Shaping a minibinder against an archaeal TNase-like protein

The target is a TNase-like domain-containing protein from unclassified Theionarchaea, possibly a single domain of it. Its binding site combines a helical face of hydrophobic and charged residues, a neighboring strand and a proline-rich loop.

Target sequence: MMRLIVRGIEARRFLKEGETFPEVGIKNNSSVINMEKRNNELCIDFVFNSIYNPSIATIKIDGTLYYQGEDADEILEQWGASRSIPNVHIQNAIIEKGLMEAVILAKELNVVPPIPLPRIKEEEKKKVEEEFYHG

The starting binder has 71 residues in four helices: MKENYVLYLRRMVRELRRRDEELAREVEEALRMIEKMSDEEFDEWLRSEGMNDEFIEFIREMPEIVRGFGQ

Predicted starting complex, target first:
């Protein structure tokens, strides 16, 4: 069983009005920064970020994932020893939640969403087709 | 491969409808385009995205997220 709470959000656009886009890349990353067990439950502090390159925008989401499972002690032990997580569902839940919030924040910043989406048809294509940008 | 990204996007659309209907429609349209892709078209399209390789590989492997998380 897992539940996840967002605790902090930072989202900033650096691109000024009227500036043209250079080629844009997006790097999405997640990290577990702390893990401890309380009352039969792992408390896993995480950070997810989307970083646009060049420095067009940054989005950072941090929070805590609470995990209950029979492998909790094994997960904590391996985290302490090697900083890896042997349960793929924990890391994937962090990324999935981070992406959801980042997509919403990207719209608030008026930058391309940080997930792979194919071009939305004619309306969007006609407007940005040539200046869409490298990437 | 693409099936789990499609399932993830369906959940994203459901959540977005409560928060931003316009964005929900945009993601839903993109979802329909992905559903029509062959596995080969999906793979080629993902390579054309300007995102880090580690993330692209995560998108390819999303099946574990959907099964263990969205159950």
């Amino acid at each position: 069983m897992m539940r996840l709470i967002v605790r902090g959000i930072e989202a900033r656009r650096f691109l000024k009005e009227g500036e043209t886009f250079p080629e844009v890349g997006i790097k999405n990353n997640s990290s577990v920064i702390n893990m401890e067990k309380r009352n039969n439950e792992l408390c896993i502090d995480f950070v997810f970020n989307s970083i646009y390159n060049p420095s067009i925008a940054t989005i950072k989401i941090d929070g805590t994932l609470y995990y209950q499972g029979e492998d909790a002690d094994e997960i904590l032990e391996q985290w302490g020893a090697s900083r890896s997580i042997p349960n793929v569902h924990i890391q994937n839940a962090i990324i999935e939640k981070g992406l959801m919030e980042a997509v919403i924040l990207a719209k608030e910043l008026n930058v391309v969403p940080p997930i792979p989406l194919p071009r939305i048809k004619e309306e969007e294509k006609k407007k940005v087709e040539e200046e869409f940008y490298h990437g | 491969m693409k099936e789990n990204y499609v399932l993830y996007l369906r959940r994203m659309v459901r959540e977005l409808r409560r928060r931003d209907e316009e964005l929900a429609r945009e993601v839903e349209e993109a979802l329909r385009m992905i559903e029509k892709m062959s596995d080969e078209e999906f793979d080629e399209w993902l390579r054309s995205e300007g995102m880090n390789d580690e993330f692209i590989e995560f998108i390819r492997e999303m099946p574990e997220i959907v099964r263990g998380f969205g159950q």

All structures and binding effects here are inferred by computation, and none has been observed in an experiment. Each step makes one change to the baseline, the best design so far.

Problem: What does M12R do in the binder's first helix?

Solution: Predicted affinity decreases sharply. Methionine lies against the target's Met100, Val103 and Ile115, whereas with arginine the binder cannot be placed reliably. Burying a charge in this hydrophobic patch is probably too costly, and Met12 stays.

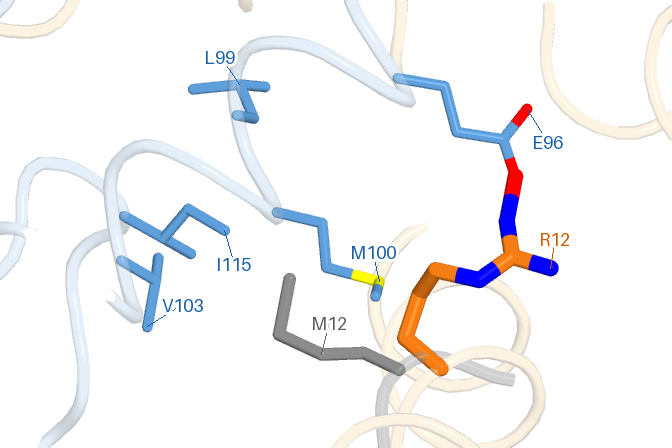
M12R, with the old side chain in gray, the new one in orange, and target Glu96, Leu99, Met100, Val103 and Ile115 in blue. Here and below, any dashes link polar atoms that lie close in one sampled model; the text counts only contacts that most of the models share.

Problem: How does F69L, in the fourth helix, fare?

Solution: The prediction is essentially unchanged. Phenylalanine has no consistent target contact in this comparison, while leucine reaches the target's His89. That contact apparently adds little, so Phe69 remains.

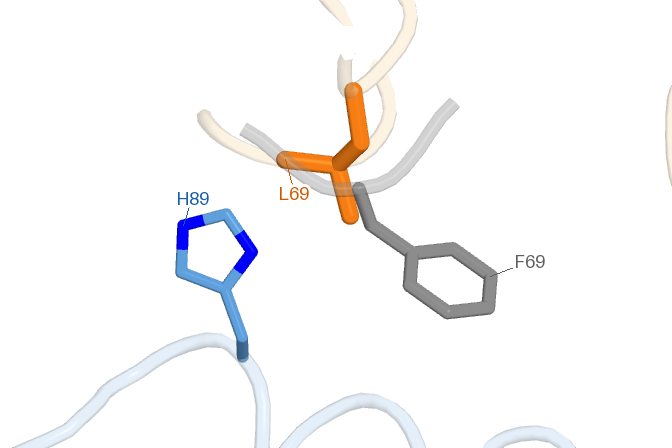
F69L beside target His89, with the old binder overlaid on the new pose.

Problem: What follows from E49Q in the third helix?

Solution: It brings a large predicted gain and enters the baseline. Both side chains rest on the target's Pro116. Elsewhere, binder Tyr8 gains target Ile115, while binder Met51 loses target Ile26 and Ile115. The contacts alone do not explain the gain, but a neutral amide may be easier to bury against proline than a charged carboxylate.

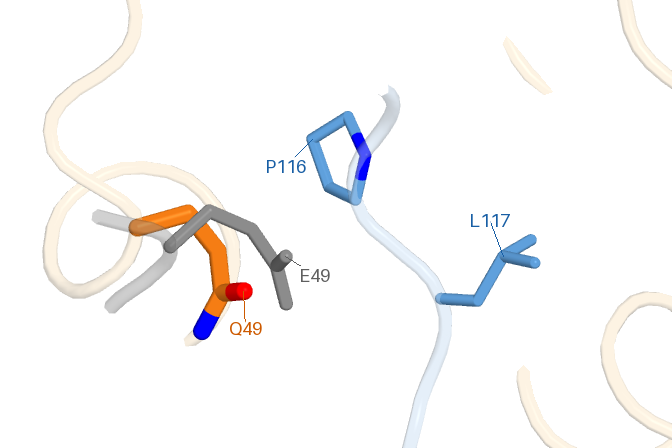
E49Q with target Pro116 and Leu117.

Problem: What is the effect of L9F in the first helix?

Solution: It is expected to hurt badly and is dropped. Leucine touches the target's Leu117, but phenylalanine meets Ile115 instead, and the binder shifts. Some contacts form along the target helix, yet binder Tyr8 loses target Ile115, and binder Asn52 and Glu54 lose target Asn29. The ring seems too bulky for the original fit.

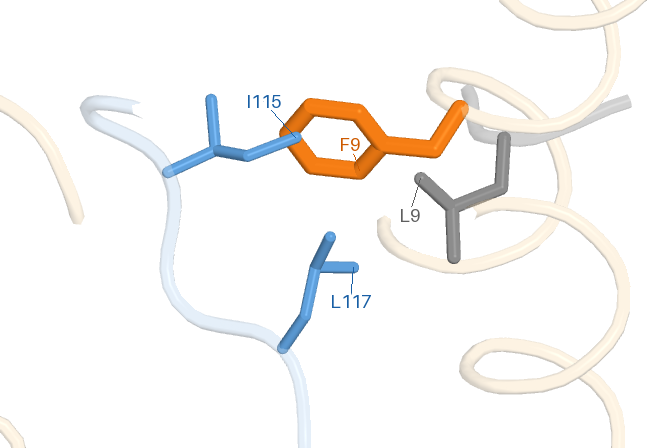
L9F with target Ile115 and Leu117.

Problem: How does F55I, in the fourth helix, compare with the baseline?

Solution: It comes out far behind in the prediction. Phenylalanine spans the target's Leu99 and Pro116, whereas isoleucine contacts target Ile26. Despite new packing elsewhere, binder Asn52 loses its hydrogen bonds to target Asn28 and Asn29. The shorter, branched side chain probably cannot bridge helix and loop, so Phe55 is kept.

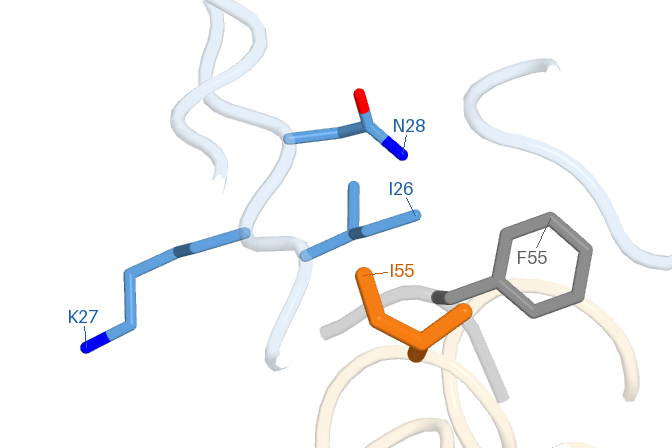
F55I near target Ile26, Lys27 and Asn28, with the old binder overlaid on the new pose.

Problem: What happens with E21L in the second helix?

Solution: Predicted affinity holds steady. Neither side chain makes lasting contact with the target, which may be why trading a charge for a hydrophobic group matters so little. Glu21 stays.

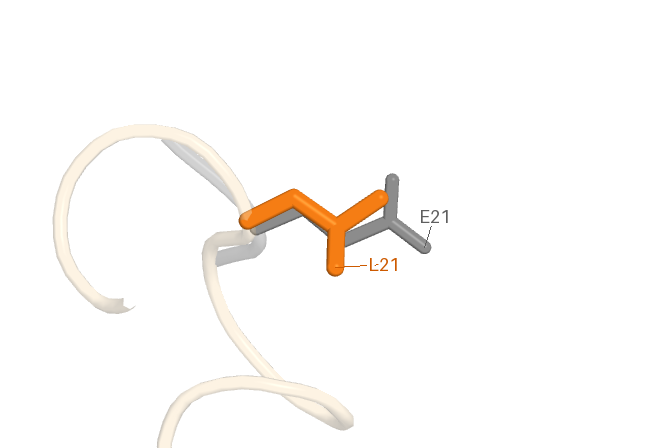
E21L, with no target residue close enough to draw.

Problem: What does F69W do in the fourth helix?

Solution: It comes out level in the prediction and is set aside. Phenylalanine only grazes the target's His89 here, and tryptophan just brushes target Met2. Neither ring appears to bury much surface against the target.

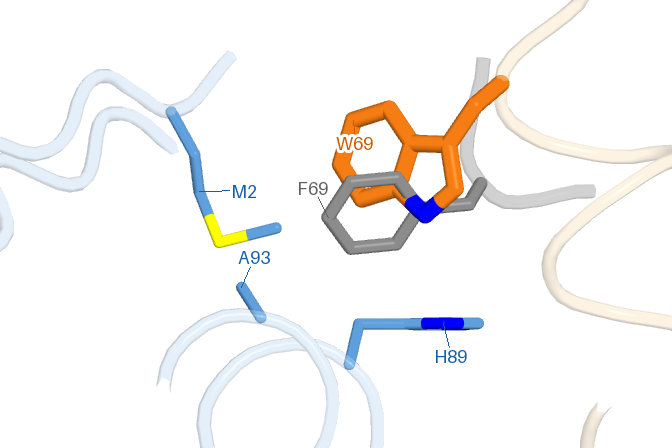
F69W with target Met2, His89 and Ala93.

Problem: How does the complex respond to F58I in the fourth helix?

Solution: The change is predicted to destabilize it greatly, so Phe58 remains. The ring covers Asn92, Ile95, Glu96 and Leu99 on the target helix, and isoleucine keeps only Ile95. Other contacts rearrange, with binder Asn52 and Glu54 losing target Asn29. This surface seems to need a broad side chain.

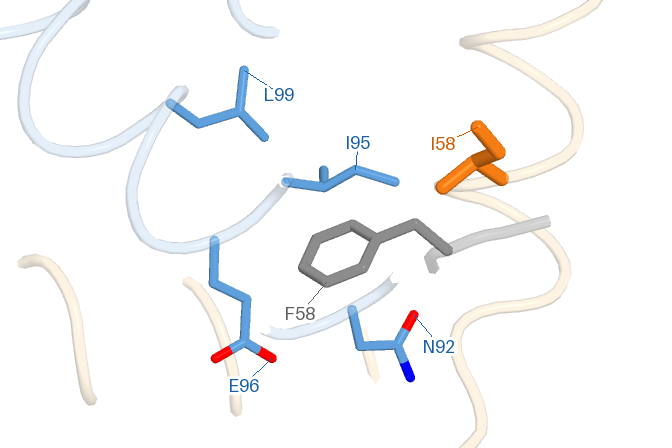
F58I with target Asn92, Ile95, Glu96 and Leu99.

Problem: What comes of L46F in the third helix?

Solution: Predicted affinity increases, and Phe46 joins Gln49 in the baseline. Both leucine and phenylalanine lie against the target's Pro116, and binder Phe55 now also reaches target Ile115. Aromatic rings often stack well on proline, which may account for the gain.

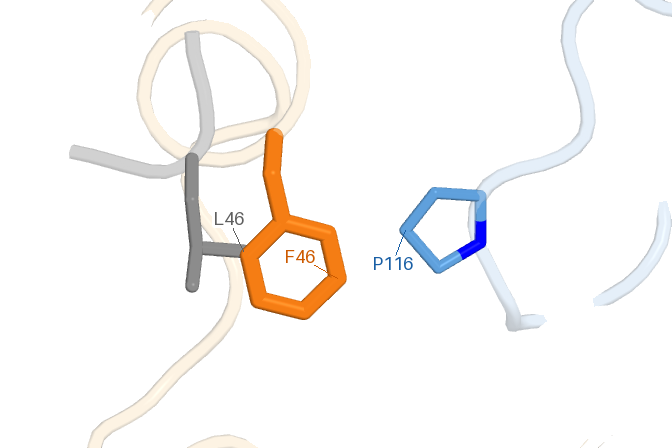
L46F with target Pro116.

Problem: How does E15R, in the first helix, fare?

Solution: There is no clear predicted gain or loss, and Glu15 stays. Arginine preserves the contact with the target's Met100 and adds a salt bridge to target Glu96. The cost of taking those charges out of water and fixing a flexible side chain may cancel their attraction.

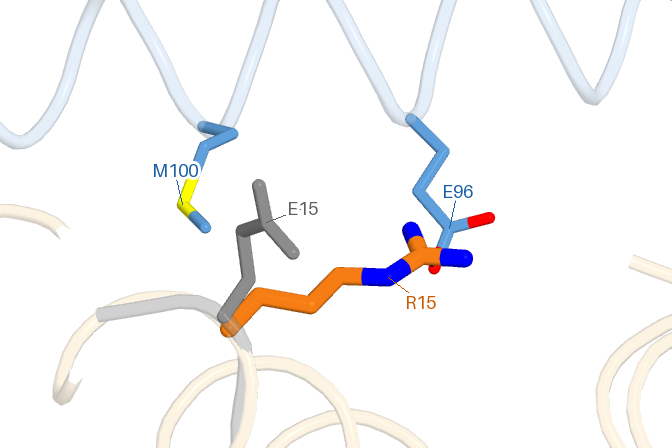
E15R with target Glu96 and Met100.

Problem: What does Q71N do at the binder's C-terminus?

Solution: It is expected neither to help nor to hurt. Neither amide engages the target consistently, so shortening the side chain probably leaves the interface alone. Gln71 is retained.

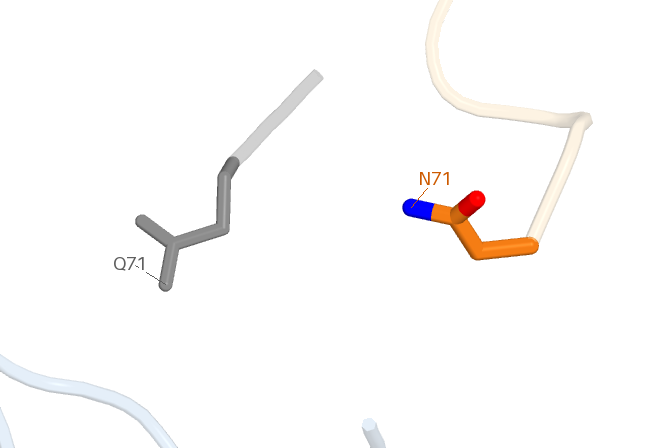
Q71N, with the old binder overlaid on the new pose and no target residue near enough to draw.

Problem: What is the effect of E29D in the second helix?

Solution: Predicted affinity is about the same. Aspartate carries the same charge on a shorter side chain, and neither residue holds a persistent contact with the target. The baseline keeps Glu29.

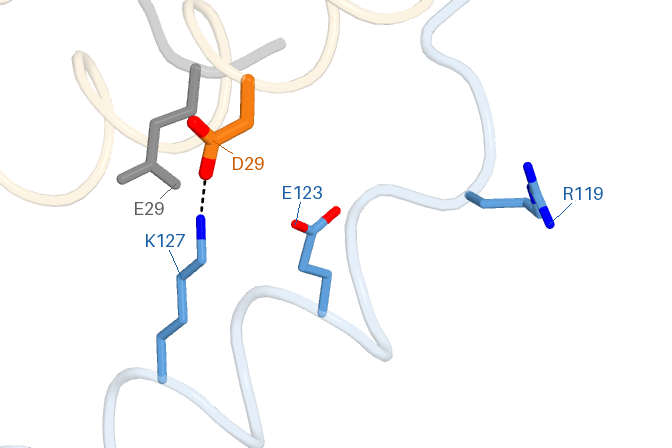
E29D with target Arg119, Glu123 and Lys127.

Problem: What happens with M51Y, in the loop between the third and fourth helices?

Solution: It ties with the baseline in the prediction and is not adopted. In this comparison methionine touches the target's Ile26 and Pro116. Tyrosine keeps both, adds target Pro114 and Ile115, and forms a hydrogen bond to the Ile115 backbone. The contacts do not explain why this yields no advantage.

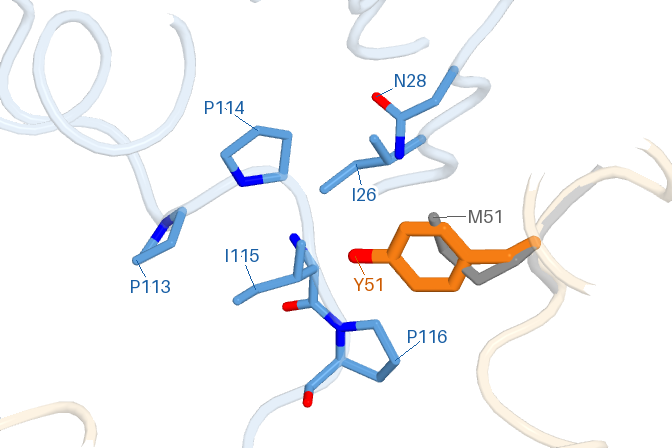
M51Y with target Ile26, Asn28 and Pro113 through Pro116.

Problem: What follows from L9Y in the first helix?

Solution: The result is a large predicted loss, so Leu9 stays. Tyrosine retains the target's Leu117, adds Ile115 and hydrogen-bonds to the Pro116 backbone. However, binder Tyr8 loses target Ile115, and binder Asn52 loses its hydrogen bond to target Asn29. Both losses also occur with L9F, suggesting that a ring here disturbs the wider fit.

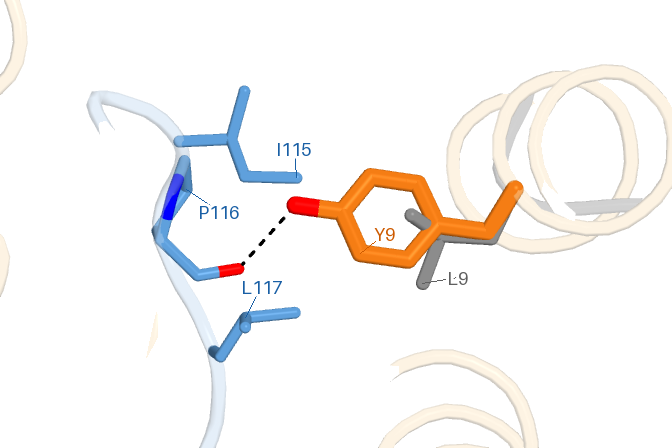
L9Y with target Ile115, Pro116 and Leu117.

Problem: How does F58W, in the fourth helix, compare?

Solution: Predicted affinity barely moves, and Phe58 is kept. Tryptophan still covers the target's Ile95, Glu96 and Leu99, and now meets Asn92 through a hydrogen bond. Backbone hydrogen bonds to target Ile26 appear, while binder Glu54 loses target Ser30 and Ile95. Taken with F58I, this suggests that either large ring supplies the needed coverage.

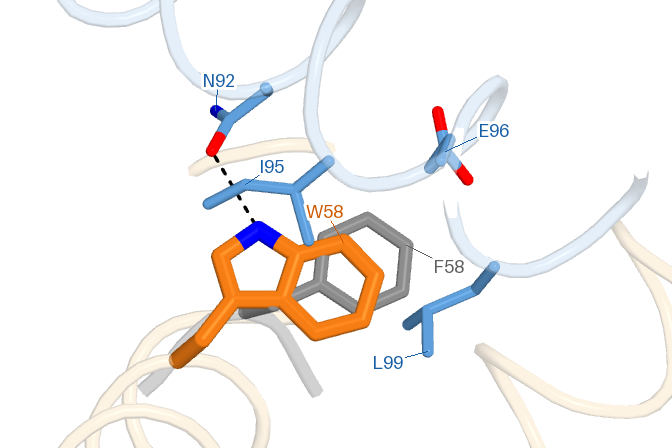
F58W with target Asn92, Ile95, Glu96 and Leu99.

Problem: What does G68V do in the fourth helix?

Solution: It is predicted to stabilize the complex and is carried forward. Glycine has no regular partner on the target, whereas valine settles against target His89, and binder Glu61 gains a contact with target Asn92. The added packing may be responsible, perhaps helped by a stiffer helix once glycine is gone.

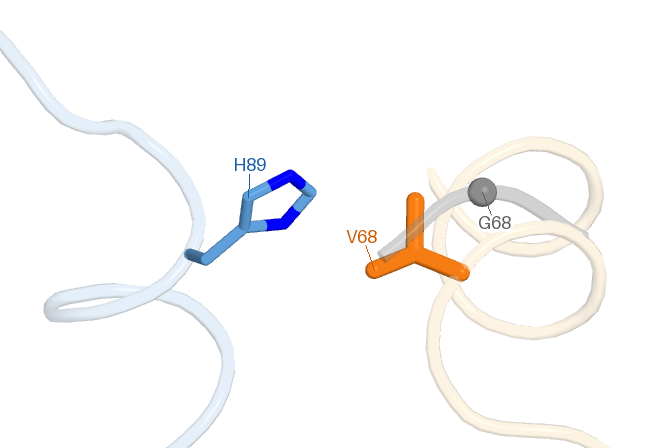
G68V with target His89.

The best design overall combines E49Q, L46F and G68V. It comes out far ahead of the start in the prediction, and its interface is modelled with confidence.

Final sequence: MKENYVLYLRRMVRELRRRDEELAREVEEALRMIEKMSDEEFDEWFRSQGMNDEFIEFIREMPEIVRVFGQ

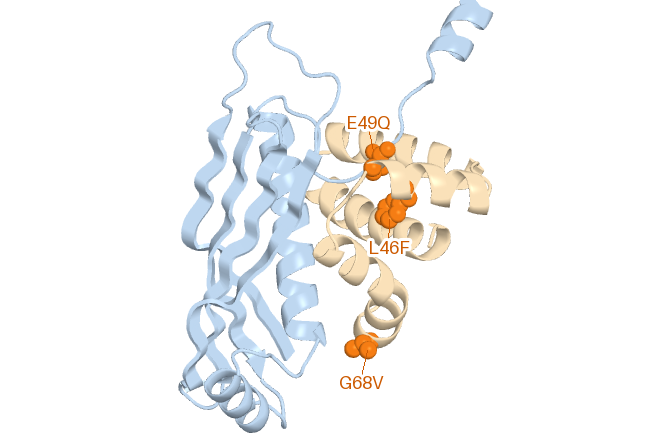
The whole final complex, with the target in pale blue, the binder in pale orange and the side chains that differ from the start as orange spheres.

Against the target helix, the predictions favor broad hydrophobic coverage. Binder Met12, Leu16 and Leu23 share the patch formed by target Met100, Val103 and Ile104. Binder Phe55 bridges helix and loop, position 58 suits phenylalanine or tryptophan, and valine at 68 extends the packing at target His89. Around this core, binder Arg11 and Arg19 pair with target Glu96 and Glu101, and binder Asp20 and Glu22 with target Lys107.

On the target loop, Pro116 is the focus, surrounded by binder Tyr5, Trp45, Phe46, Gln49, Met51 and Phe55. Here the predictions prefer an aromatic ring at 46 and a neutral amide at 49. The target strand takes polar partners, with binder Asn52 and Glu54 forming hydrogen bonds along target Asn28 to Ser30.

The substitutions tried at binder positions 15, 21, 29, 51, 69 and 71 make little predicted difference, even when they add contacts. The choices the predictions disfavor are arginine at 12, glutamate at 49, aromatic bulk at 9, and isoleucine in place of the rings at 55 and 58.